# Shaping a minibinder against a bacterial Rieske protein

The target was a bacterial protein containing a Rieske domain, and the sequence used may represent just one domain of it.

Target sequence: MSETWHRVAAAADIPEGRMQGFEIDGRDVVVCNSREGWFALDNVCTHAYARMHEGRLRGCRLICPLHGASFDVRDGSVLGAPATTPLATYPVRVVDGQVEVSLPSPAD

The binder was a helical miniprotein of 82 residues.

Starting sequence: RRYDGLLEELRRYRRRLRGGREFAQNMTSLFQAVTETEPDVSPQDLVEDFEFLLRANAGNPQRARILRQMLRIMRDWFRRNR

A model of the two together, with the target as the first chain:
């Protein structure tokens, strides 16, 4: 097992339709409890410096607070301008009521 | 669709703008995308989303003016179409 899981929050602290930002190993990550389940993505919008957890989550659409760029939380793909670059995504799971996120090892 | 009339009113407002048309385009496109992909979205949810965007853009007077006017258009439309 080469992956590392980081416990970030109790699942009860992030109700459906809500999200929170976490700094994990120096990465800014947003964890979303969407209509289709839990997803984790980069927390910084690819279009402009804005933290995605400060925006809105509508179903599986993650909406940036500044310019309304939007992304599909399921795969990070761009759903709406002005963004053109997807958000990176990370595995997420709920174990014993706790949300855990897996980050890749540094590959530098 | 449920919000097609409102989308037309937002597009009409956008076409009248002399400055900030790109931002208004992005906001109108977001409105369209949310209402087309989320059939259960309520008028209250839509107002809350755009109020949040207004707060995030309050430091930009042109964007704030655009968002306030879009919110006024939305609220007026929701009242007429209960």
């Amino acid at each position: 097992m080469s992956e590392t899981w980081h416990r970030v929050a109790a699942a009860a602290d992030i109700p459906e339709g809500r999200m929170q930002g976490f700094e994990i190993d120096g990465r800014d990550v947003v964890v979303c409890n969407s209509r289709e389940g839990w997803f984790a993505l980069d927390n910084v919008c690819t279009h402009a410096y804005a933290r995605m957890h400060e925006g809105r989550l509508r179903g599986c659409r993650l909406i940036c607070p500044l310019h309304g760029a939007s992304f599909d939380v399921r795969d990070g793909s761009v759903l709406g301008a002005p963004a053109t670059t997807p958000l990176a995504t990370y595995p997420v799971r709920v174990v014993d009521g706790q949300v855990e996120v897996s980050l890749p090892s540094p590959a530098d | 669709r449920r919000y097609d009339g409102l989308l037309e009113e937002l597009r009409r407002y956008r076409r009248r703008l002399r400055g900030g048309r790109e931002f208004a385009q992005n906001m109108t496109s977001l409105f369209q995308a949310v209402t087309e992909t989320e059939p259960d979205v309520s008028p209250q949810d839509l107002v809350e989303d755009f109020e949040f965007l207004l707060r995030a853009n309050a430091g930009n007077p042109q964007r704030a003016r655009i968002l306030r006017q879009m919110l006024r258009i939305m609220r007026d439309w929701f009242r007429r179409n209960r």

The site on the target combined strands, carrying Arg56, Arg58, Arg61 and Ile63, with loops that included Pro65 to His67 and Leu79 to Pro82. Nothing here was measured in a laboratory: structures and binding effects alike were computed. Each mutant was made from the baseline, meaning the best design up to that point.

## 1. Positions 30 and 49

Changing the binder's Leu30 to Tyr in helix 2 and Asp49 to Arg in helix 3 was predicted to diminish binding. Neither this mutant nor the starting design could be placed reliably on the target, so no contact explained the result.

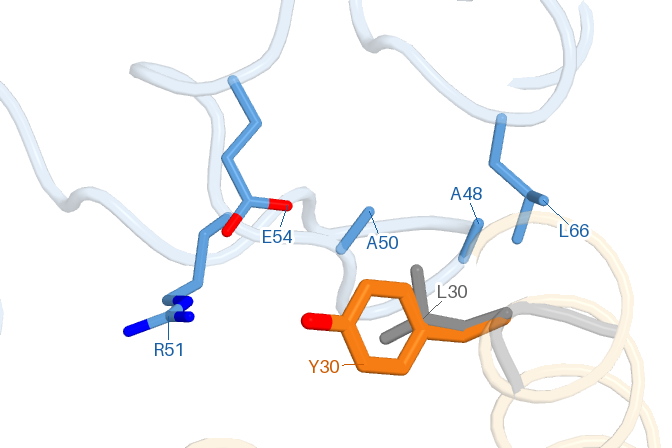
Leu30 to Tyr near target Arg51, Glu54 and Leu66, with the old binder overlaid on the new pose (old side chain gray, new orange, target blue). These views use one predicted model apiece and draw its polar contacts as dashes; the discussion ignores those that don't recur across predictions.

## 2. Positions 26, 34 and 45

Asn26 to Tyr and Val34 to Trp in helix 2, with Asp45 to Tyr in helix 3, diminished predicted binding. The added aromatic rings offered more packing surface, but the binder's position remained uncertain.

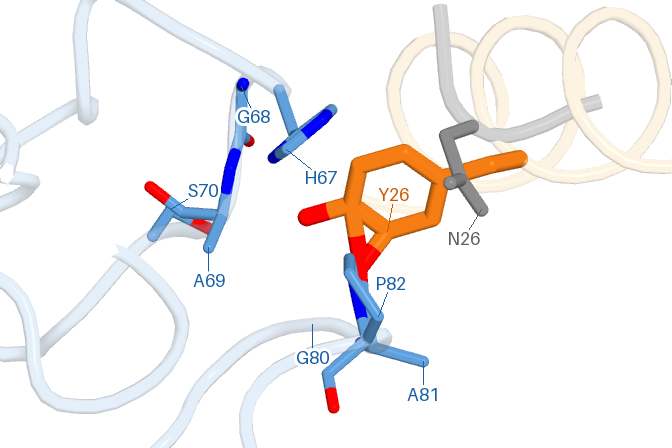
Asn26 to Tyr near target His67, Ser70 and Pro82.

## 3. Positions 30, 38 and 49

This mutant combined Leu30 to Ile, Glu38 to Asp in a loop, and Asp49 to Val, and was predicted to diminish binding. One acid was shortened and another removed, with no dependable complex to show whether that mattered.

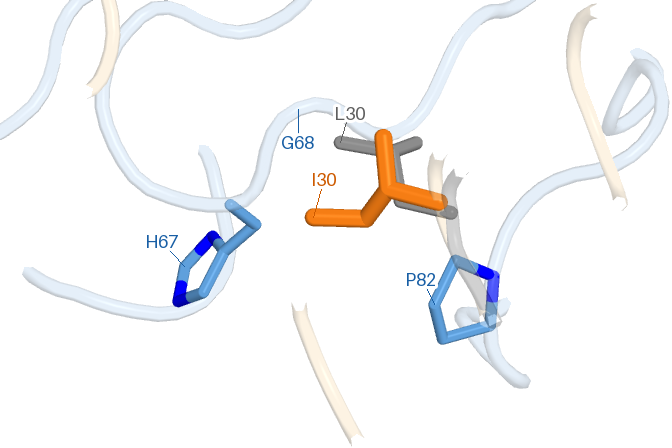
Leu30 to Ile near target His67, Gly68 and Pro82, with the old binder overlaid on the new pose.

## 4. Positions 38 and 49

With Glu38 to Leu and Asp49 to Glu, computed binding diminished. The loop lost a charge and the helix 3 acid grew longer, but their contacts could not be established.

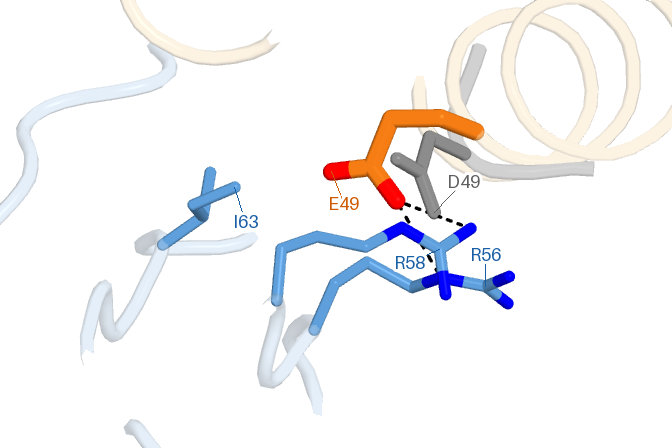
Asp49 to Glu near target Arg56, Arg58 and Ile63.

## 5. Positions 30, 34 and 52

Leu30 to Asp, Val34 to Ile and, in helix 3, Phe52 to Ile were together predicted to diminish binding. Losing hydrophobic surface may have contributed, although no trustworthy pose supported that inference.

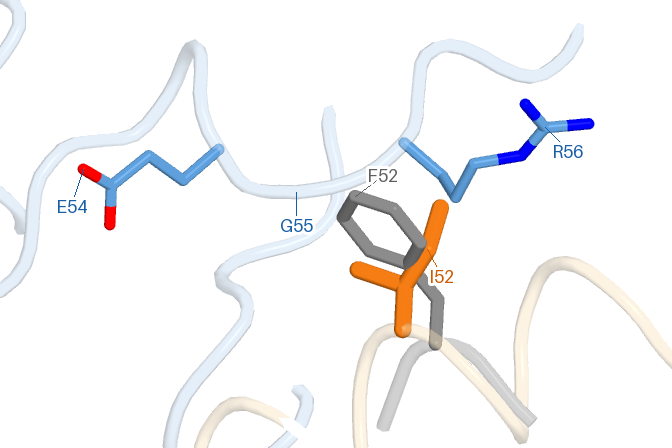
Phe52 to Ile near target Glu54, Gly55 and Arg56.

## 6. Positions 26 and 56

Asn26 to Trp and Ala56 to Tyr left predicted binding essentially unchanged. The binder did, however, take up a defined position. Trp26 rested against target His47, His67 and Pro82, while Tyr56, in helix 3, hydrogen-bonded to target Glu54 and lay against Pro65 and Leu66. Plausible contacts alone were not enough, and the starting design remained the baseline.

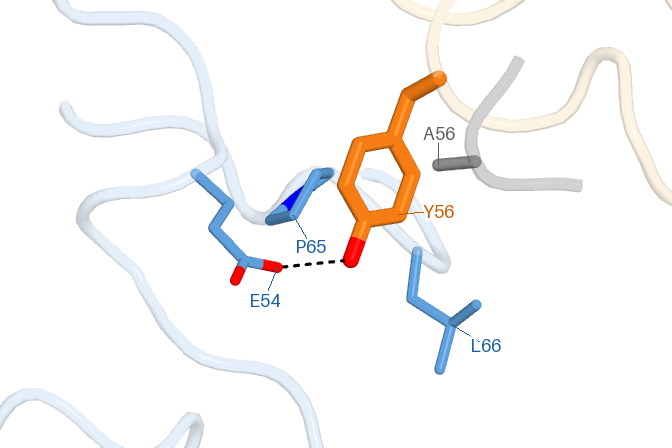
Ala56 to Tyr near target Glu54, Pro65 and Leu66.

## 7. Positions 27, 30 and 38

Met27 to Pro, Leu30 to Gln and Glu38 to Asp diminished modelled binding. There were no reliable contacts to interpret, though proline, which cannot donate a backbone hydrogen bond, may have disturbed helix 2.

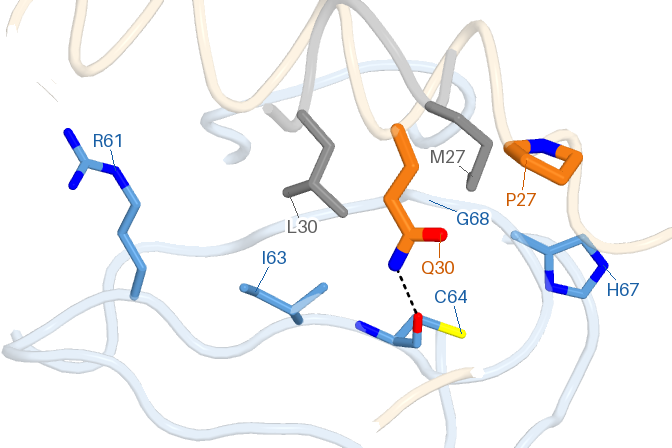
Leu30 to Gln and Met27 to Pro near target Ile63, His67 and Gly68.

## 8. Positions 45 and 49

Asp45 to Arg and Asp49 to Gly were predicted to diminish binding. Helix 3 lost two acids and gained a glycine, which tends to loosen helices, but the uncertain placement left the cause open.

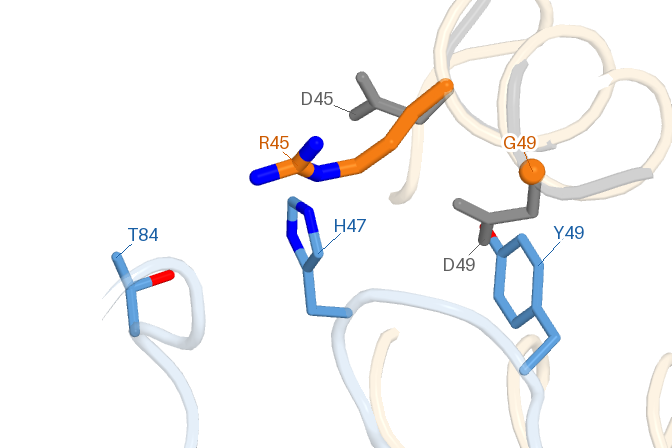
Asp45 to Arg and Asp49 to Gly near target His47, Tyr49 and Thr84, with the old binder overlaid on the new pose.

## 9. Positions 30, 33 and 63

Leu30 to Met, Ala33 to Ser and Arg63 to His were predicted to boost binding greatly. This mutant became the baseline.

Where the starting design had no settled position, helix 2 now made defined contacts. Met30 nestled against target Ile63 and Gly68, and Ser33 hydrogen-bonded to target Arg61 and the backbone of Leu79. Flexible methionine may have fitted that surface better than branched leucine, while serine supplied a hydroxyl that alanine lacked. The binder's His63, in helix 4, made no lasting contact, but no replacement was tested alone, so the credit belonged to the set.

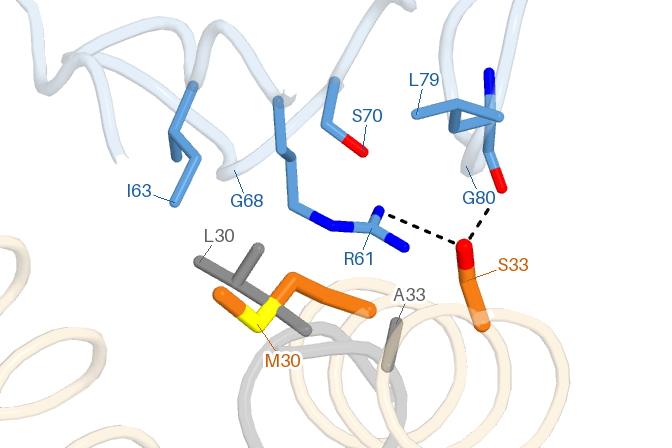
Leu30 to Met and Ala33 to Ser near target Arg61, Ile63, Gly68 and Leu79.

## 10. Positions 49, 56 and 57

Asp49 to Ala, Ala56 to Gly and Asn57 to Asp, all in helix 3, sharply diminished predicted binding. In the baseline, Asp49 formed salt bridges with target Arg56 and Arg58, Ala56 touched target Pro65, and Asn57 hydrogen-bonded to the target backbone at Pro65 and Leu66.

The mutant lost its defined pose. Any of the replacements could have contributed: alanine carried no charge, glycine no methyl group, and aspartate no amide to donate hydrogen bonds.

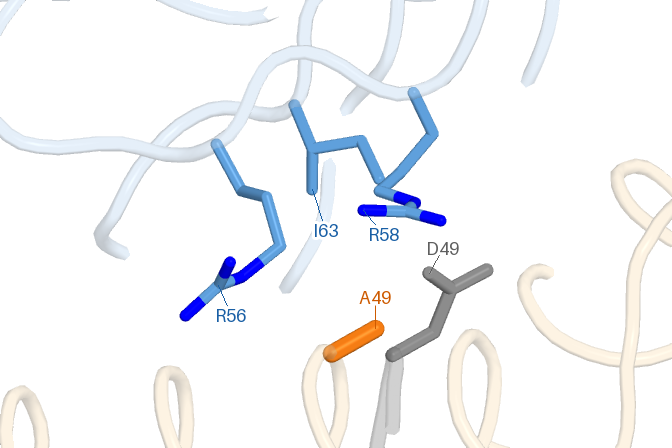
Asp49 to Ala near target Arg56, Arg58 and Ile63.

## 11. Positions 30, 34 and 56

Met30 to Asp, Val34 to Glu and Ala56 to His were predicted to diminish binding severely. Met30 had covered target Ile63 and Gly68, Val34 had leaned on Arg61, and Ala56 on Pro65. The mutant could no longer be placed reliably, perhaps because these packing sites tolerated charge or extra bulk poorly, even with an arginine nearby.

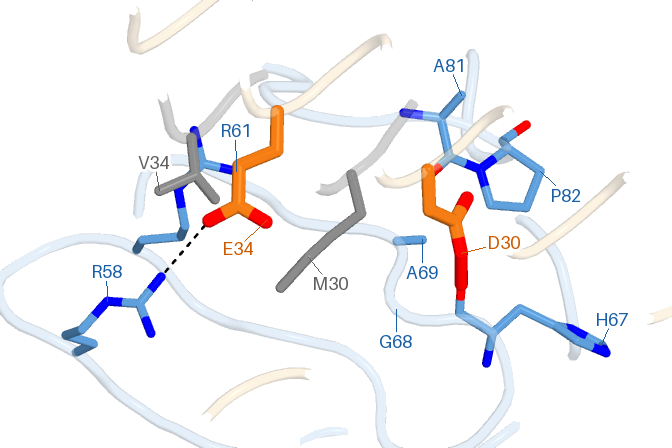
Met30 to Asp and Val34 to Glu near target Arg58, Arg61, His67 and Gly68.

## 12. Positions 48 and 52

After Glu48 to Asp and Phe52 to Leu in helix 3, computed binding diminished greatly. Glu48 had formed a salt bridge with target Arg56, which the shorter aspartate only grazed. Leu52 met the same target residues as phenylalanine: Gly55, Arg56 and Pro65.

Elsewhere, binder Asp49 and Leu53 lost their packing against target Ile63 and Gly68, respectively. Binder Asp45 gained a bridge to Arg56 and Glu38 a contact with Arg58, without making up the loss. Reach and size apparently mattered even when chemical class was preserved.

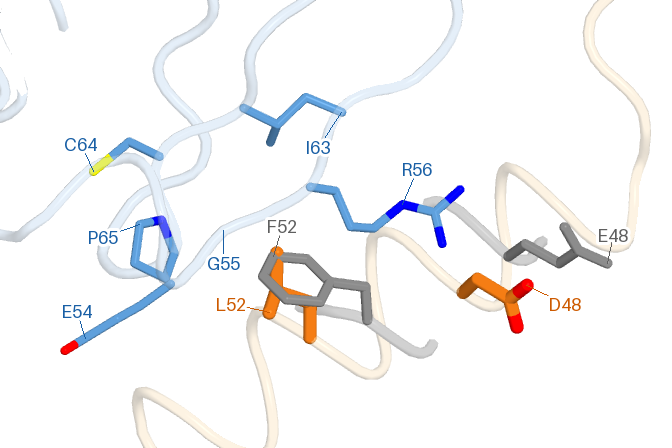
Phe52 to Leu and Glu48 to Asp near target Gly55, Arg56 and Pro65.

## 13. Positions 6 and 45

Leu6 to Ala and Asp45 to Glu were predicted to boost binding, and both joined the baseline. Position 6, in helix 1, had no persistent target contact before or after, and either acid at position 45 lay against target Arg58. Glutamate's extra reach may have suited that positive neighbour, but the contacts did not explain the gain.

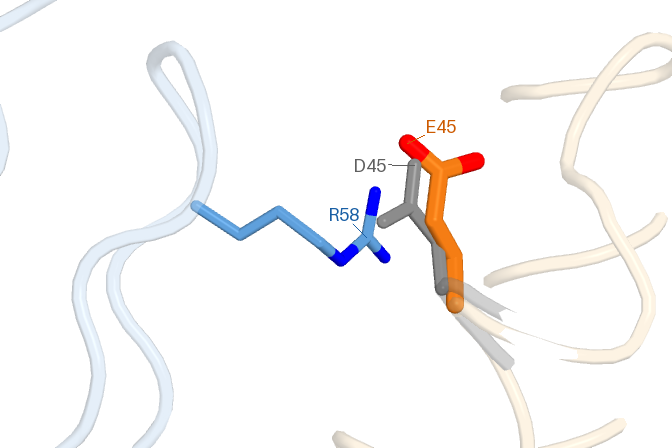
Asp45 to Glu beside target Arg58.

## 14. Positions 30, 33 and 41

Met30 to Leu, Ser33 to Thr and the loop replacement Val41 to Asp strongly diminished modelled binding. Leu30 kept target Ile63 but lost Gly68. Thr33 hydrogen-bonded to target Arg61 but gave up serine's bond to the Leu79 backbone.

Asp41 formed a salt bridge with target Arg58, which valine had only brushed. Meanwhile, binder Glu38 traded its bridges to Arg58 and Arg61 for one to target Arg35, and binder Val34 came away from Arg61. The new pairings seemingly did not repay the disrupted ones.

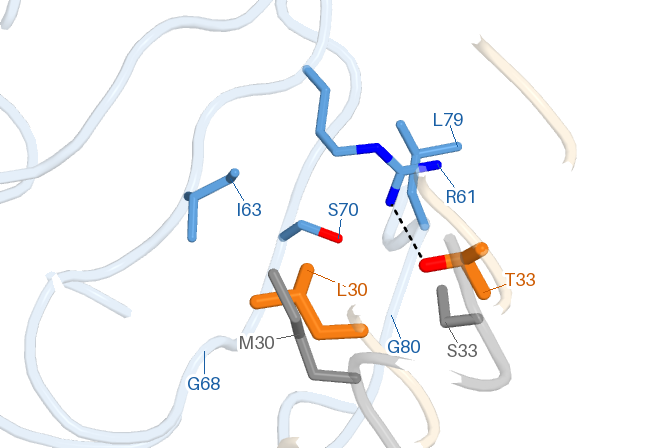
Met30 to Leu and Ser33 to Thr near target Arg61, Ile63, Gly68 and Leu79.

## 15. Positions 34, 53 and 57

Val34 to Asp, Leu53 to Phe and Asn57 to Tyr were predicted to diminish binding greatly. Val34 had rested on target Arg61, Leu53 in helix 3 on Pro65 and Gly68, and Asn57 had held the target's loop backbone. No dependable pose remained. The rings may have crowded that loop, or aspartate may have been a poor substitute for valine's nonpolar surface.

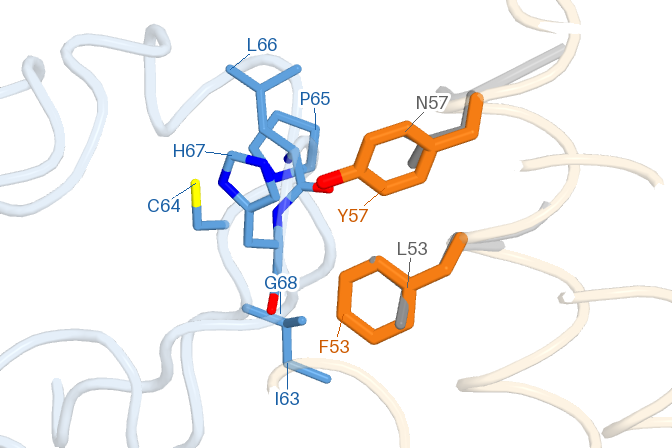
Asn57 to Tyr and Leu53 to Phe near target Pro65, Leu66 and Gly68, with the mutant overlaid on the earlier pose.

## 16. Positions 29, 38 and 49

With Ser29 to Asn, Glu38 to Arg and Asp49 to Leu, predicted binding diminished steeply. Ser29 had only skimmed target Ala81, but the two acids had between them bridged target Arg56, Arg58 and Arg61. The binder's placement became uncertain, plausibly because one charge facing those arginines was reversed and the other erased.

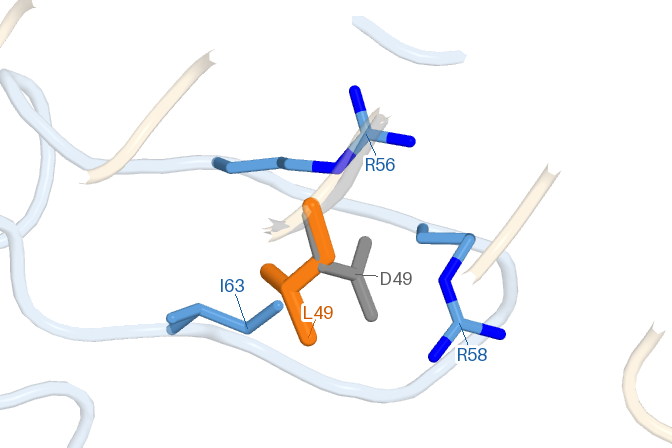
Asp49 to Leu near target Arg56, Arg58 and Ile63, with the mutant overlaid on the earlier pose.

## 17. Positions 26, 29 and 30

Asn26 to Ser, Ser29 to Asp and Met30 to His, all in helix 2, were predicted to boost binding and were kept. Ser26 retained target His67 while releasing Pro82, and Asp29 settled against the previously grazed Ala81. His30 still packed against target Ile63 and now hydrogen-bonded to the backbone of Gly68, where methionine had simply rested.

Binder Asp49 stopped packing against Arg58 and Ile63 but kept its salt bridges. Histidine's combination of a flat ring and polar nitrogens may have helped, although its contribution was not isolated.

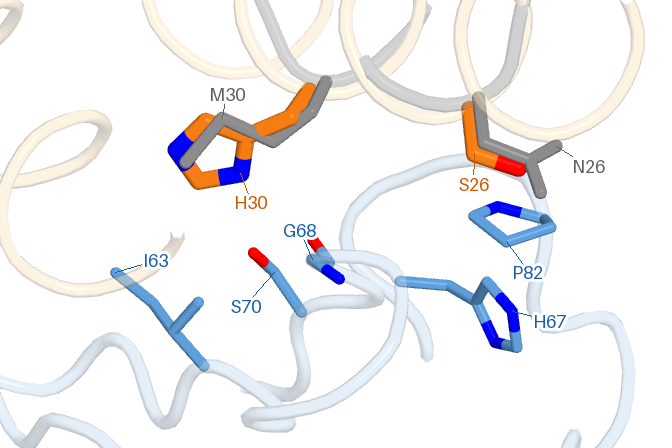
Met30 to His and Asn26 to Ser near target Ile63, His67, Gly68 and Pro82.

## What the predictions favored

The best design combined mutants 9, 13 and 17, with a confidently modelled interface and far better predicted binding than the start.

Final sequence: RRYDGALEELRRYRRRLRGGREFAQSMTDHFQSVTETEPDVSPQELVEDFEFLLRANAGNPQHARILRQMLRIMRDWFRRNR

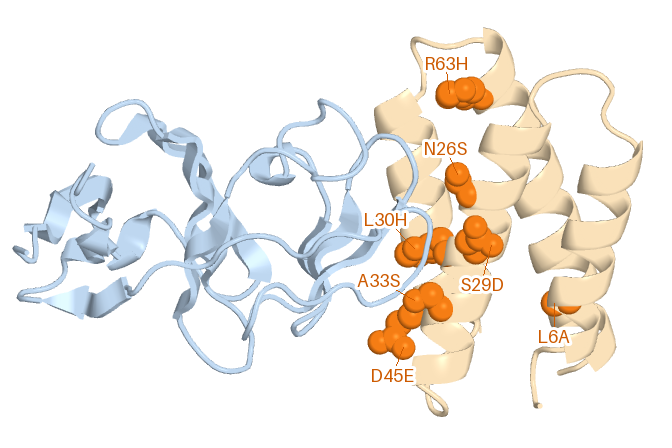
The final complex, with the target pale blue, the binder pale orange and side chains that differ from the start as orange spheres.

The predictions favored acids facing the target's arginines: binder Glu38 bridging Arg58 and Arg61, Glu48 reaching Arg56, Asp49 pairing with Arg56 and Arg58, and Glu45 lying against Arg58.

On helix 2, they favored histidine or methionine at position 30, spanning target Ile63 and Gly68. A small hydroxyl at 33 reached the Leu79 backbone and joined binder Val34 and Thr37 around Arg61. Binder Phe23, Ser26 and Met27 covered target His67, and Asp29 met Ala81. On helix 3, nonpolar Phe52, Leu53 and Ala56 surrounded target Pro65, while the Asn57 amide held that loop's backbone.

Because replacements came in groups, the cautions were inferences. The predictions argued against removing or shortening the bridging acids, putting acids at 30 or 34, shrinking Phe52, or adding aromatic bulk at 53 and 57. Overall, they favored well-placed negative charge beside close packing and hydrogen bonds to the target's backbone.